# Nanobody substitutions against bacterial dihydrofolate reductase

An isoleucine on a loop of bacterial dihydrofolate reductase offers a greasy side chain to this nanobody, with an arginine and a stretch of β-strand surface nearby. All structures and binding outcomes here are computer predictions, not measurements.

Target: MNIVAIAAMDINRVIGRDNQIPWHSPADMKHFVRTTKGHPVVAGRKTYESFKVRPLPSRLNLILTRNPDYTSDEGVVVCQTLDQAVATAKQSGAEKLFILGGAEIYELSLPMTDEMILTHLPIEVEGDAYFPAWKEGEWEVVEEKKEEDLVFATYRRC

Starting nanobody: QVQLVESGGGLVQAGGSLRLSCAASGSPLSRYPIGWYRQAPGKQRDFLAVINTFGLTVYADSVKGRFTISRDNAKNTAYLQMNSLKVEDTAVYYCAARTMDSREFDYWGQGTQVTVSS

Co-folded model of the target and the binder:
């Protein structure tokens, strides 16, 4: 099973401010839906609760929280650890698992992540959440696509 | 490690143009997002422009339409073309590079003085 981080970021790797995405990009939203549709997704509780439409349609939604009493929308799977989420996705027969964030979940998952699909937006915004830094020599860009004023880049571990 | 040296500063009349260069050594410039900043005496350092490794650019509102950031990877050099210069553009100008290991620009040049006279 391929573990894939998917995120959109400003030119400085900002991914959020006050638990919100500090931009509006219809092109990135379309890319996100097209890329993740039909695959399991895992998100931290706060990130999941920020979704306008939840659970995300046509995807197994895995919510990561340490609260054993947490209850959520019908049809989602609540996990207390990242390893539980990965095991659940594997048991579903999935070929891919998408990591949706937030910042803590990206950082926790990066050591086991096989690919990063990152949207680079030509903006600079103030933020309090960042995509984790990675070592240049450990990742390479294997695909890039320019659309409107943004770049979709696929990074693979070397 | 990348080392950065700015050049091309000097005295210019208001309405004039100037091109700053940022020569890199020790590593290919193409590996880094490159930024330009300036600092007037007694002020904090101001963001002007950035170009990422994909060629996407962002400009501060105060310079949009007047300044252009670019890079020439074959010469291992980045540029800031400054047009329609104003007296308030007088400052020390810095180029900077950011590694993927950092959230901030880690490598800075020593700066080049730009003075715009009326």
């Amino acid at each position: 099973m391929n573990i894939v981080a998917i995120a959109a970021m400003d030119i400085n790797r900002v991914i959020g401010r006050d638990n919100q995405i500090p931009w509006h990009s219809p092109a990135d939203m379309k890319h996100f839906v097209r890329t993740t549709k039909g695959h399991p997704v895992v998100a931290g509780r706060k990130t999941y609760e920020s979704f306008k439409v939840r659970p995300l349609p046509s995807r197994l939604n895995l919510i990561l929280t340490r609260n054993p009493d947490y209850t959520s929308d019908e049809g989602v799977v609540v996990c207390q650890t990242l390893d539980q989420a990965v095991a659940t996705a594997k048991q579903s027969g999935a070929e891919k698992l998408f990591i949706l964030g937030g910042a803590e979940i990206y950082e926790l998952s990066l050591p086991m992540t096989d690919e990063m699909i990152l949207t680079h937006l030509p903006i600079e915004v103030e933020g309090d959440a960042y995509f984790p830094a990675w070592k240049e020599g450990e990742w390479e860009v294997v695909e890039e696509k320019k659309e409107e004023d943004l770049v979709f880049a696929t990074y693979r571990r070397c | 490690q990348v080392q950065l040296v700015e050049s091309g500063g000097g005295l210019v009349q208001a309405g004039g143009s100037l091109r700053l260069s940022c020569a890199a050594s020790g590593s290919p410039l193409s590996r880094y997002p490159i930024g330009w900043y300036r600092q007037a005496p007694g002020k904090q350092r101001d963001f002007l422009a950035v170009i990422n490794t994909f060629g996407l650019t962002v400009y501060a509102d105060s310079v949009k339409g007047r300044f252009t950031i670019s890079r020439d990877n074959a010469k291992n050099t980045a540029y800031l073309q400054m047009n329609s210069l104003k007296v308030e553009d007088t400052a020390v100008y810095y180029c900077a590079a950011r590694t993927m290991d950092s959230r901030e620009f880690d490598y800075w040049g020593q700066g080049t003085q730009v003075t715009v006279s009326s």

Numbering runs sequentially along each chain, without an antibody scheme. Every substitution is made in the binder, on the best design so far, and judged against it.

## Design 1: N52E/S102D

Binder Asn52 in CDR2 rests against target Ile11, and Ser102 in CDR3 makes a backbone hydrogen bond to target Arg13. Can N52E/S102D be regarded as beneficial for engaging the target?

Prediction: No, it is highly detrimental. No reliable binding mode emerges. A carboxylate beside nonpolar Ile11 may be costly, though either substitution could be responsible.

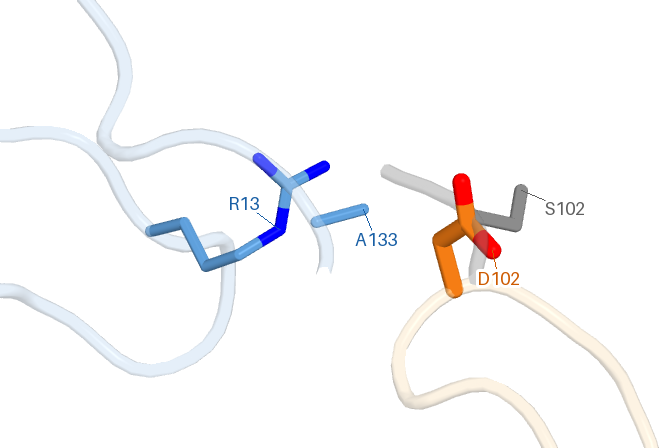
S102D with target Arg13 and Ala133, showing the old side chain in gray, the new in orange and target residues in blue. Only one of the repeated predictions is pictured each time, with dashes for its possible hydrogen bonds; the discussion ignores those that don't recur across predictions.

## Design 2: V50I/S102Y

Binder Val50 in CDR2 also touches target Ile11, while Ser102 bonds to target Arg13. Is it correct to say that V50I/S102Y outperforms the starting design?

Prediction: Incorrect; it underperforms badly. The model cannot place it with confidence. Both side chains grow, so crowding is possible at either position.

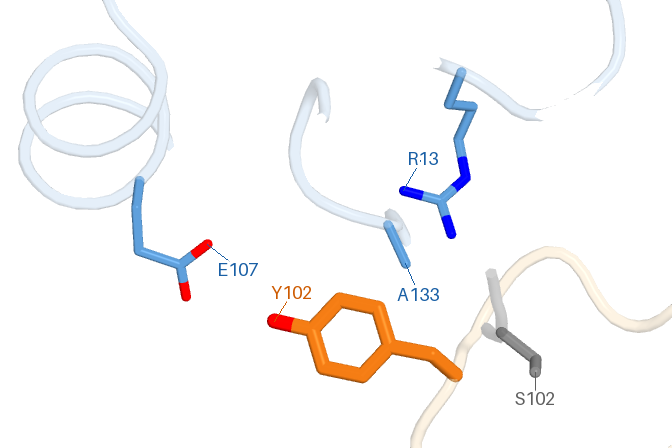
S102Y with target Arg13, Glu107 and Ala133.

## Design 3: R98L

Binder Arg98 in CDR3 hydrogen-bonds to target Asn12 and the backbone of Ile11, close to the like charge of target Arg13. Does R98L undermine what the starting design does well?

Prediction: Yes, severely. The binding arrangement becomes uncertain. Leucine's side chain cannot donate hydrogen bonds, and losing them apparently outweighs any relief from charge repulsion.

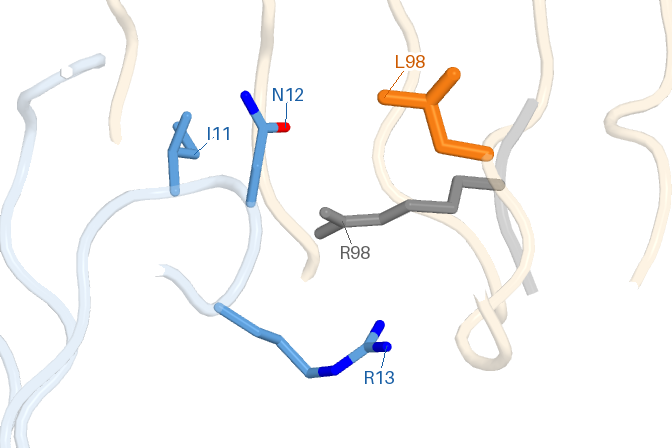
R98L laid onto the earlier pose, with target Ile11, Asn12 and Arg13.

## Design 4: R98W/D101K

Binder Arg98 bonds to target Ile11 and Asn12, while Asp101 in CDR3 only grazes target Ala133, Trp134 and Lys135. Does R98W/D101K weaken binding?

Prediction: Yes, greatly. No dependable complex forms in the model. Tryptophan probably cannot reproduce arginine's bonds, which leaves the effect of Lys101 unknown.

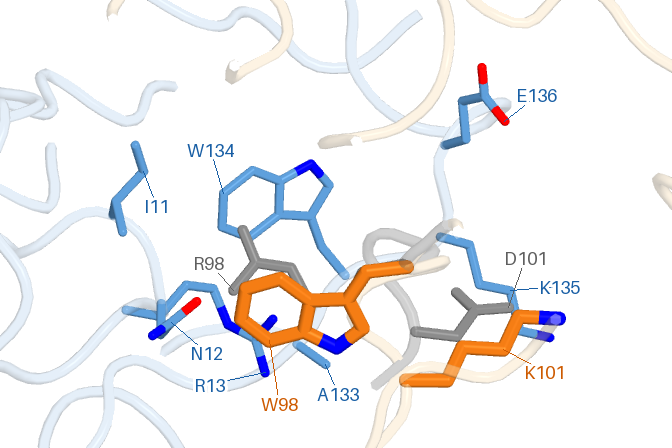
R98W/D101K laid onto the earlier pose, with target Ile11, Asn12, Arg13 and Ala133 to Glu136.

## Design 5: R103D

Binder Arg103 in CDR3 lies against target Tyr130, near positively charged target Arg13. Can R103D be considered helpful?

Prediction: No, it is very harmful. The docking becomes unreliable. Reversing the charge looks attractive beside Arg13, but short aspartate probably forfeits arginine's packing against the tyrosine ring.

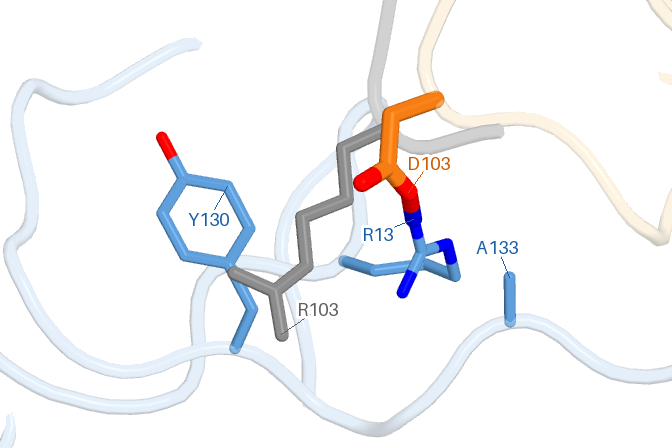
R103D with target Arg13, Tyr130 and Ala133.

## Design 6: N52I/F54L

Binder Asn52 touches target Ile11, and Phe54 in CDR2 covers target His120, Val141, Glu144, Val151 and Ala153. Is it correct that N52I/F54L outperforms the starting design?

Prediction: Incorrect; it falls far short. Its position on the target is unresolved. Leucine may cover the strands less fully than a flat ring, although Ile52 could also be at fault.

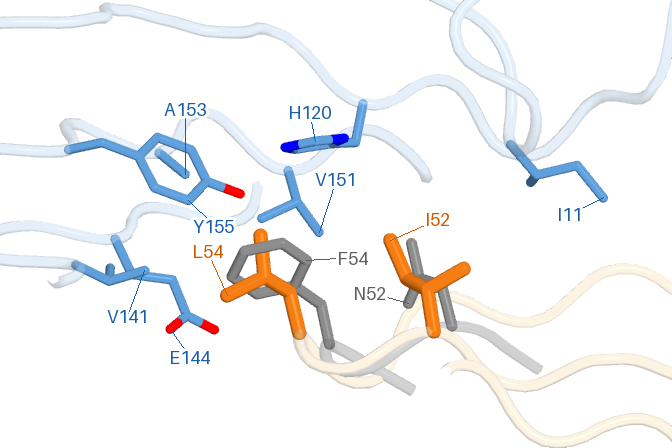
N52I/F54L with target Ile11, His120, Val141, Glu144, Val151 and Ala153.

## Design 7: V58G

Binder Val58 in CDR2 nestles against target Ile11, Pro122 and Ile123. Does V58G undermine the interface?

Prediction: Yes, drastically. No convincing arrangement remains. Glycine removes the side chain from a hydrophobic cluster and may also loosen the binder's backbone.

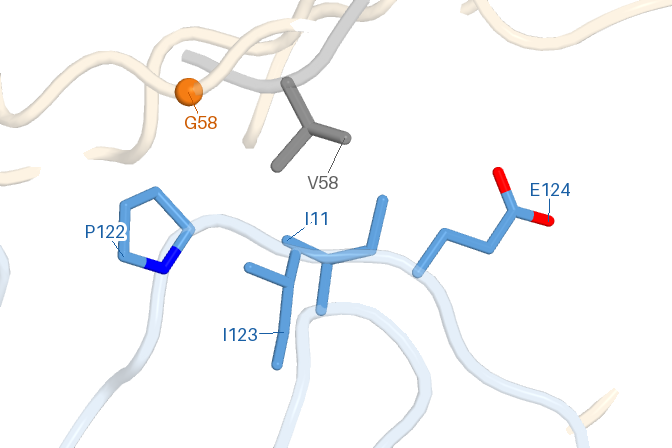
V58G with target Ile11, Pro122, Ile123 and Glu124.

## Design 8: L56M/R98M

Binder Leu56 in CDR2 contacts target His120, Pro122 and Val151, while Arg98 bonds to target Ile11 and Asn12. Does L56M/R98M weaken binding?

Prediction: Yes, sharply. The model settles on no trustworthy placement. Methionine is long and flexible but lacks arginine's hydrogen-bond donors, which could explain the loss whatever Met56 does.

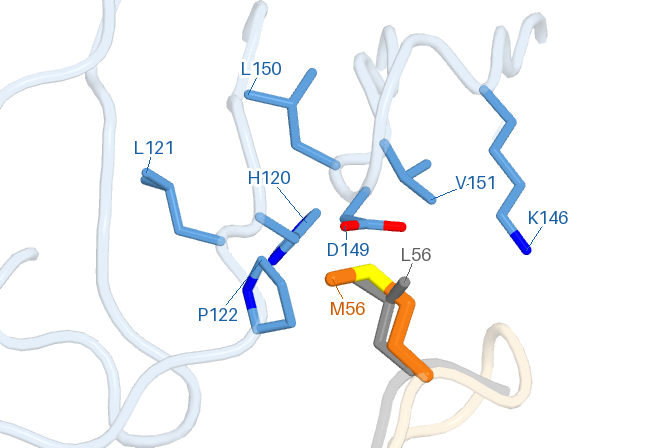
L56M laid onto the earlier pose, with target His120, Pro122, Leu150 and Val151.

## Design 9: P33Y/D101L

Binder Pro33 in CDR1 has no consistent target contact, and Asp101 merely brushes target Ala133, Trp134 and Lys135. Can P33Y/D101L be regarded as beneficial?

Prediction: Yes, highly beneficial, and both substitutions carry forward. Binder Tyr33 reaches target Ile11. Leu101 lies against target Ala133, Trp134 and Glu136 and makes a backbone hydrogen bond to Arg13, while binder Met100 gains contact with target His120. Burying more nonpolar surface and removing a negative charge near Glu136 plausibly help, but the credit cannot be divided.

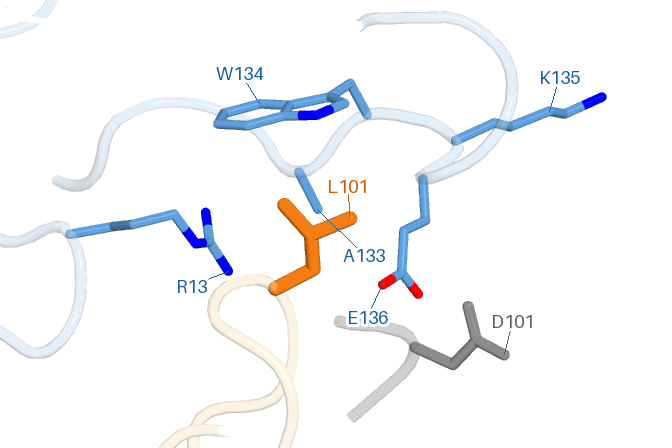
D101L with target Arg13 and Ala133 to Glu136, the earlier binder laid onto the variant's pose.

## Design 10: F54D/L56I

Binder Phe54 covers the target strands and makes a backbone hydrogen bond to target Lys146. Leu56 touches target His120, Pro122 and Val151. Is it correct that F54D/L56I outperforms design 9?

Prediction: Incorrect; it does far worse. It has no well-defined binding mode. Aspartate would bring charge onto a largely hydrophobic patch beside target Glu144, a likely penalty, though Ile56 may contribute.

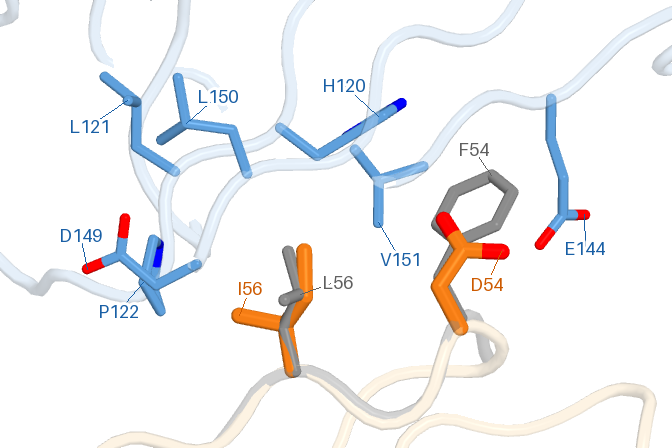
F54D/L56I laid onto the earlier pose, with target His120, Pro122, Glu144 and Val151.

## Design 11: V58F/L101I

Binder Val58 meets target Ile11, Pro122 and Ile123, while Leu101 meets target Arg13, Ala133, Trp134 and Glu136. Does V58F/L101I undermine what design 9 does well?

Prediction: Yes, heavily. Ile101 keeps the same partners, but Phe58 trades target Ile11 for Glu124, and binder Asn52 also leaves Ile11. New contacts from binder Leu56 to target Leu150 and binder Arg103 to target Asn12 do not compensate. The bulky ring may displace CDR2, although isoleucine's branching could matter too.

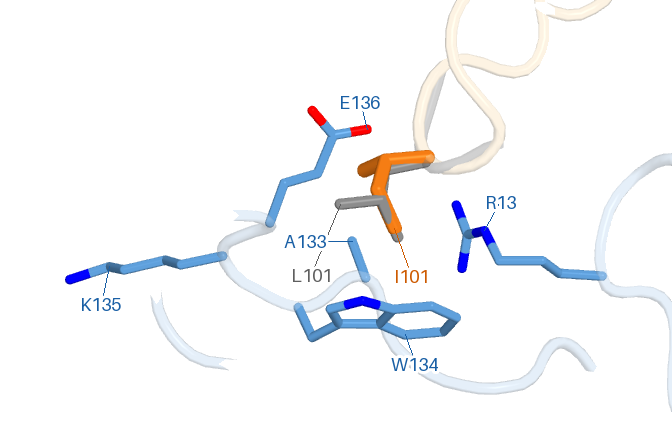
L101I with target Arg13 and Ala133 to Glu136.

## Design 12: Y33F/F54W

Binder Tyr33 leans on target Ile11, and Phe54 spans target His120, Val141, Glu144, Val151 and Ala153. Does Y33F/F54W weaken binding?

Prediction: Yes, by a wide margin. Phe33 still touches Ile11. Trp54 gains a hydrogen bond to Glu144 but loses Val141, Ala153 and the backbone bond to target Lys146. Binder Asn52 leaves Ile11, and binder Leu56 exchanges His120 for target Leu150. Tryptophan seems too large here, though the lost tyrosine hydroxyl may also count.

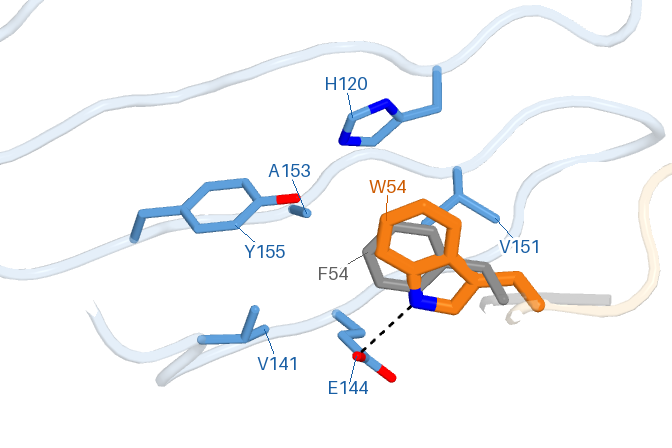
F54W with target His120, Val141, Glu144, Val151, Ala153 and Tyr155.

## Design 13: L101M

Binder Leu101 sits against target Ala133, Trp134 and Glu136, its backbone bonded to target Arg13. Can L101M be considered beneficial?

Prediction: Yes, it is beneficial and carries forward. Met101 has the same partners, so the contacts do not explain the gain. Its flexible, unbranched chain may simply fit more closely.

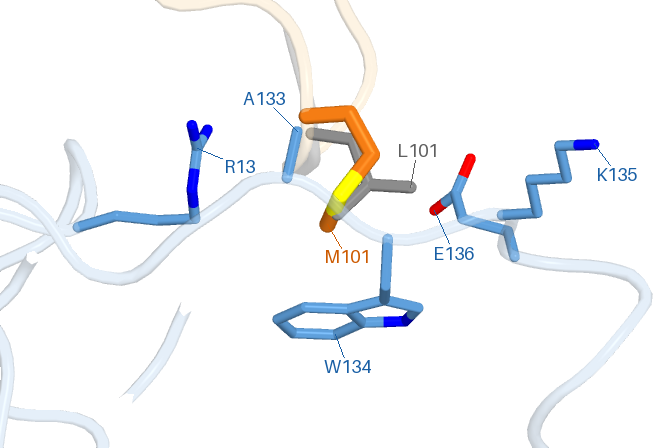
L101M with target Arg13 and Ala133 to Glu136.

## Design 14: L29I/S102R

In design 13, neither binder Leu29 in CDR1 nor Ser102 has a lasting target contact. Is it correct that L29I/S102R outperforms that design?

Prediction: Correct; it does better, and both substitutions are kept. Neither new residue consistently touches the target, so any explanation, such as altered loop shape, is speculative.

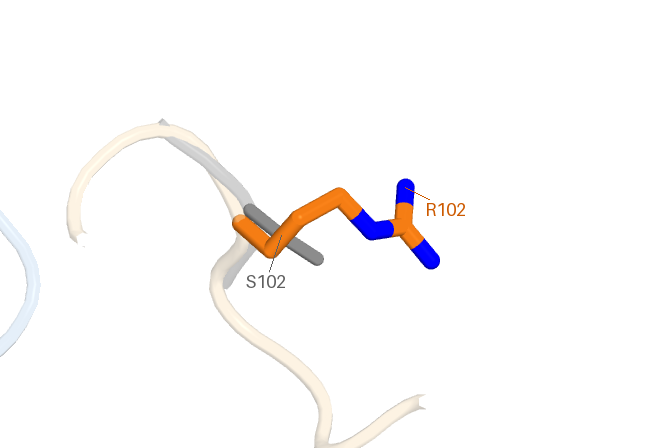
S102R, with no target residue near enough to be drawn.

## Design 15: L56F/V58I

Binder Leu56 now touches target His120, Pro122, Leu150 and Val151, and Val58 touches target Ile11, Pro122 and Ile123. Does L56F/V58I undermine the best design so far?

Prediction: Yes, it does. Phe56 adds target Leu121, while Ile58 gains Glu124 but loses Ile11 and Pro122. Binder Phe54 slips off target Val141 and Ala153, and the hydrogen bond to the target's Ile11 backbone passes from binder Arg98 to Tyr33. The added bulk probably shifts a snug interface.

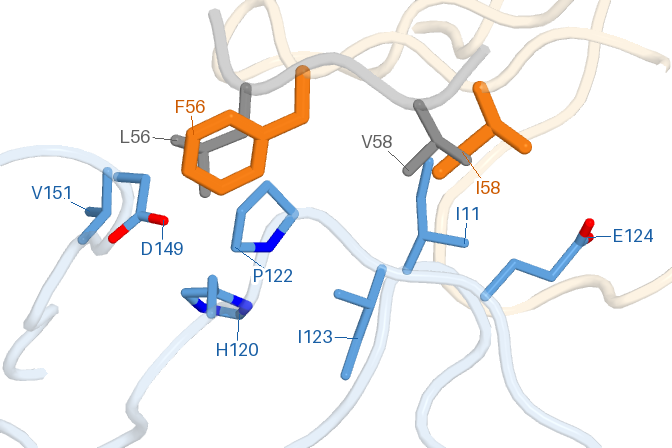
L56F/V58I with target Ile11, His120, Pro122, Ile123, Glu124 and Val151.

## What this target wants

Design 14, carrying L29I/P33Y/D101M/S102R, is the best overall. It has a confidently modelled interface and is predicted to bind far better than the start.

Final nanobody: QVQLVESGGGLVQAGGSLRLSCAASGSPISRYYIGWYRQAPGKQRDFLAVINTFGLTVYADSVKGRFTISRDNAKNTAYLQMNSLKVEDTAVYYCAARTMMRREFDYWGQGTQVTVSS

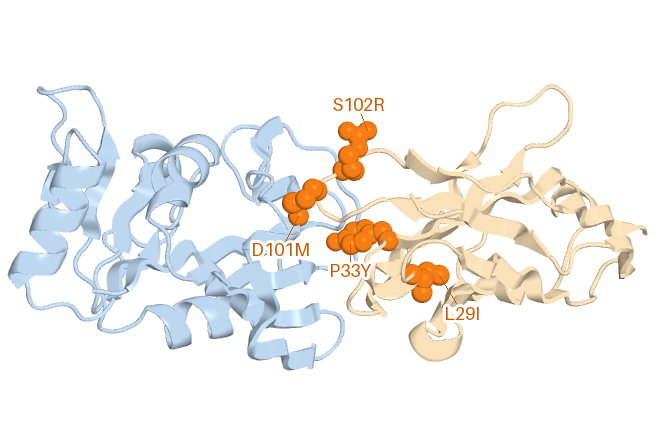
The whole final complex, with the target pale blue, the binder pale orange and side chains differing from the start as orange spheres.

The predictions favor closely fitted hydrophobic side chains in the binder's CDR2: Phe54 on the target strands, Leu56 by target His120 and Pro122, and Val58 by target Ile11 and Ile123. Binder Tyr33 and Asn52 complete the packing around Ile11. Of these positions, only 58 is tested alone.

In CDR3, they favor Arg98 for hydrogen bonds to target Ile11 and Asn12, and Arg103 against target Tyr130. Binder Met100 and Met101 supply flexible nonpolar chains against target Trp134 and backbone bonds to target Arg13.

The predictions argue against replacing Arg98 or Arg103 merely to relieve repulsion, stripping the side chain from position 58, or adding bulk or negative charge to CDR2. New contacts appear to be a poor trade when they displace the packing around target Ile11 and on the strands.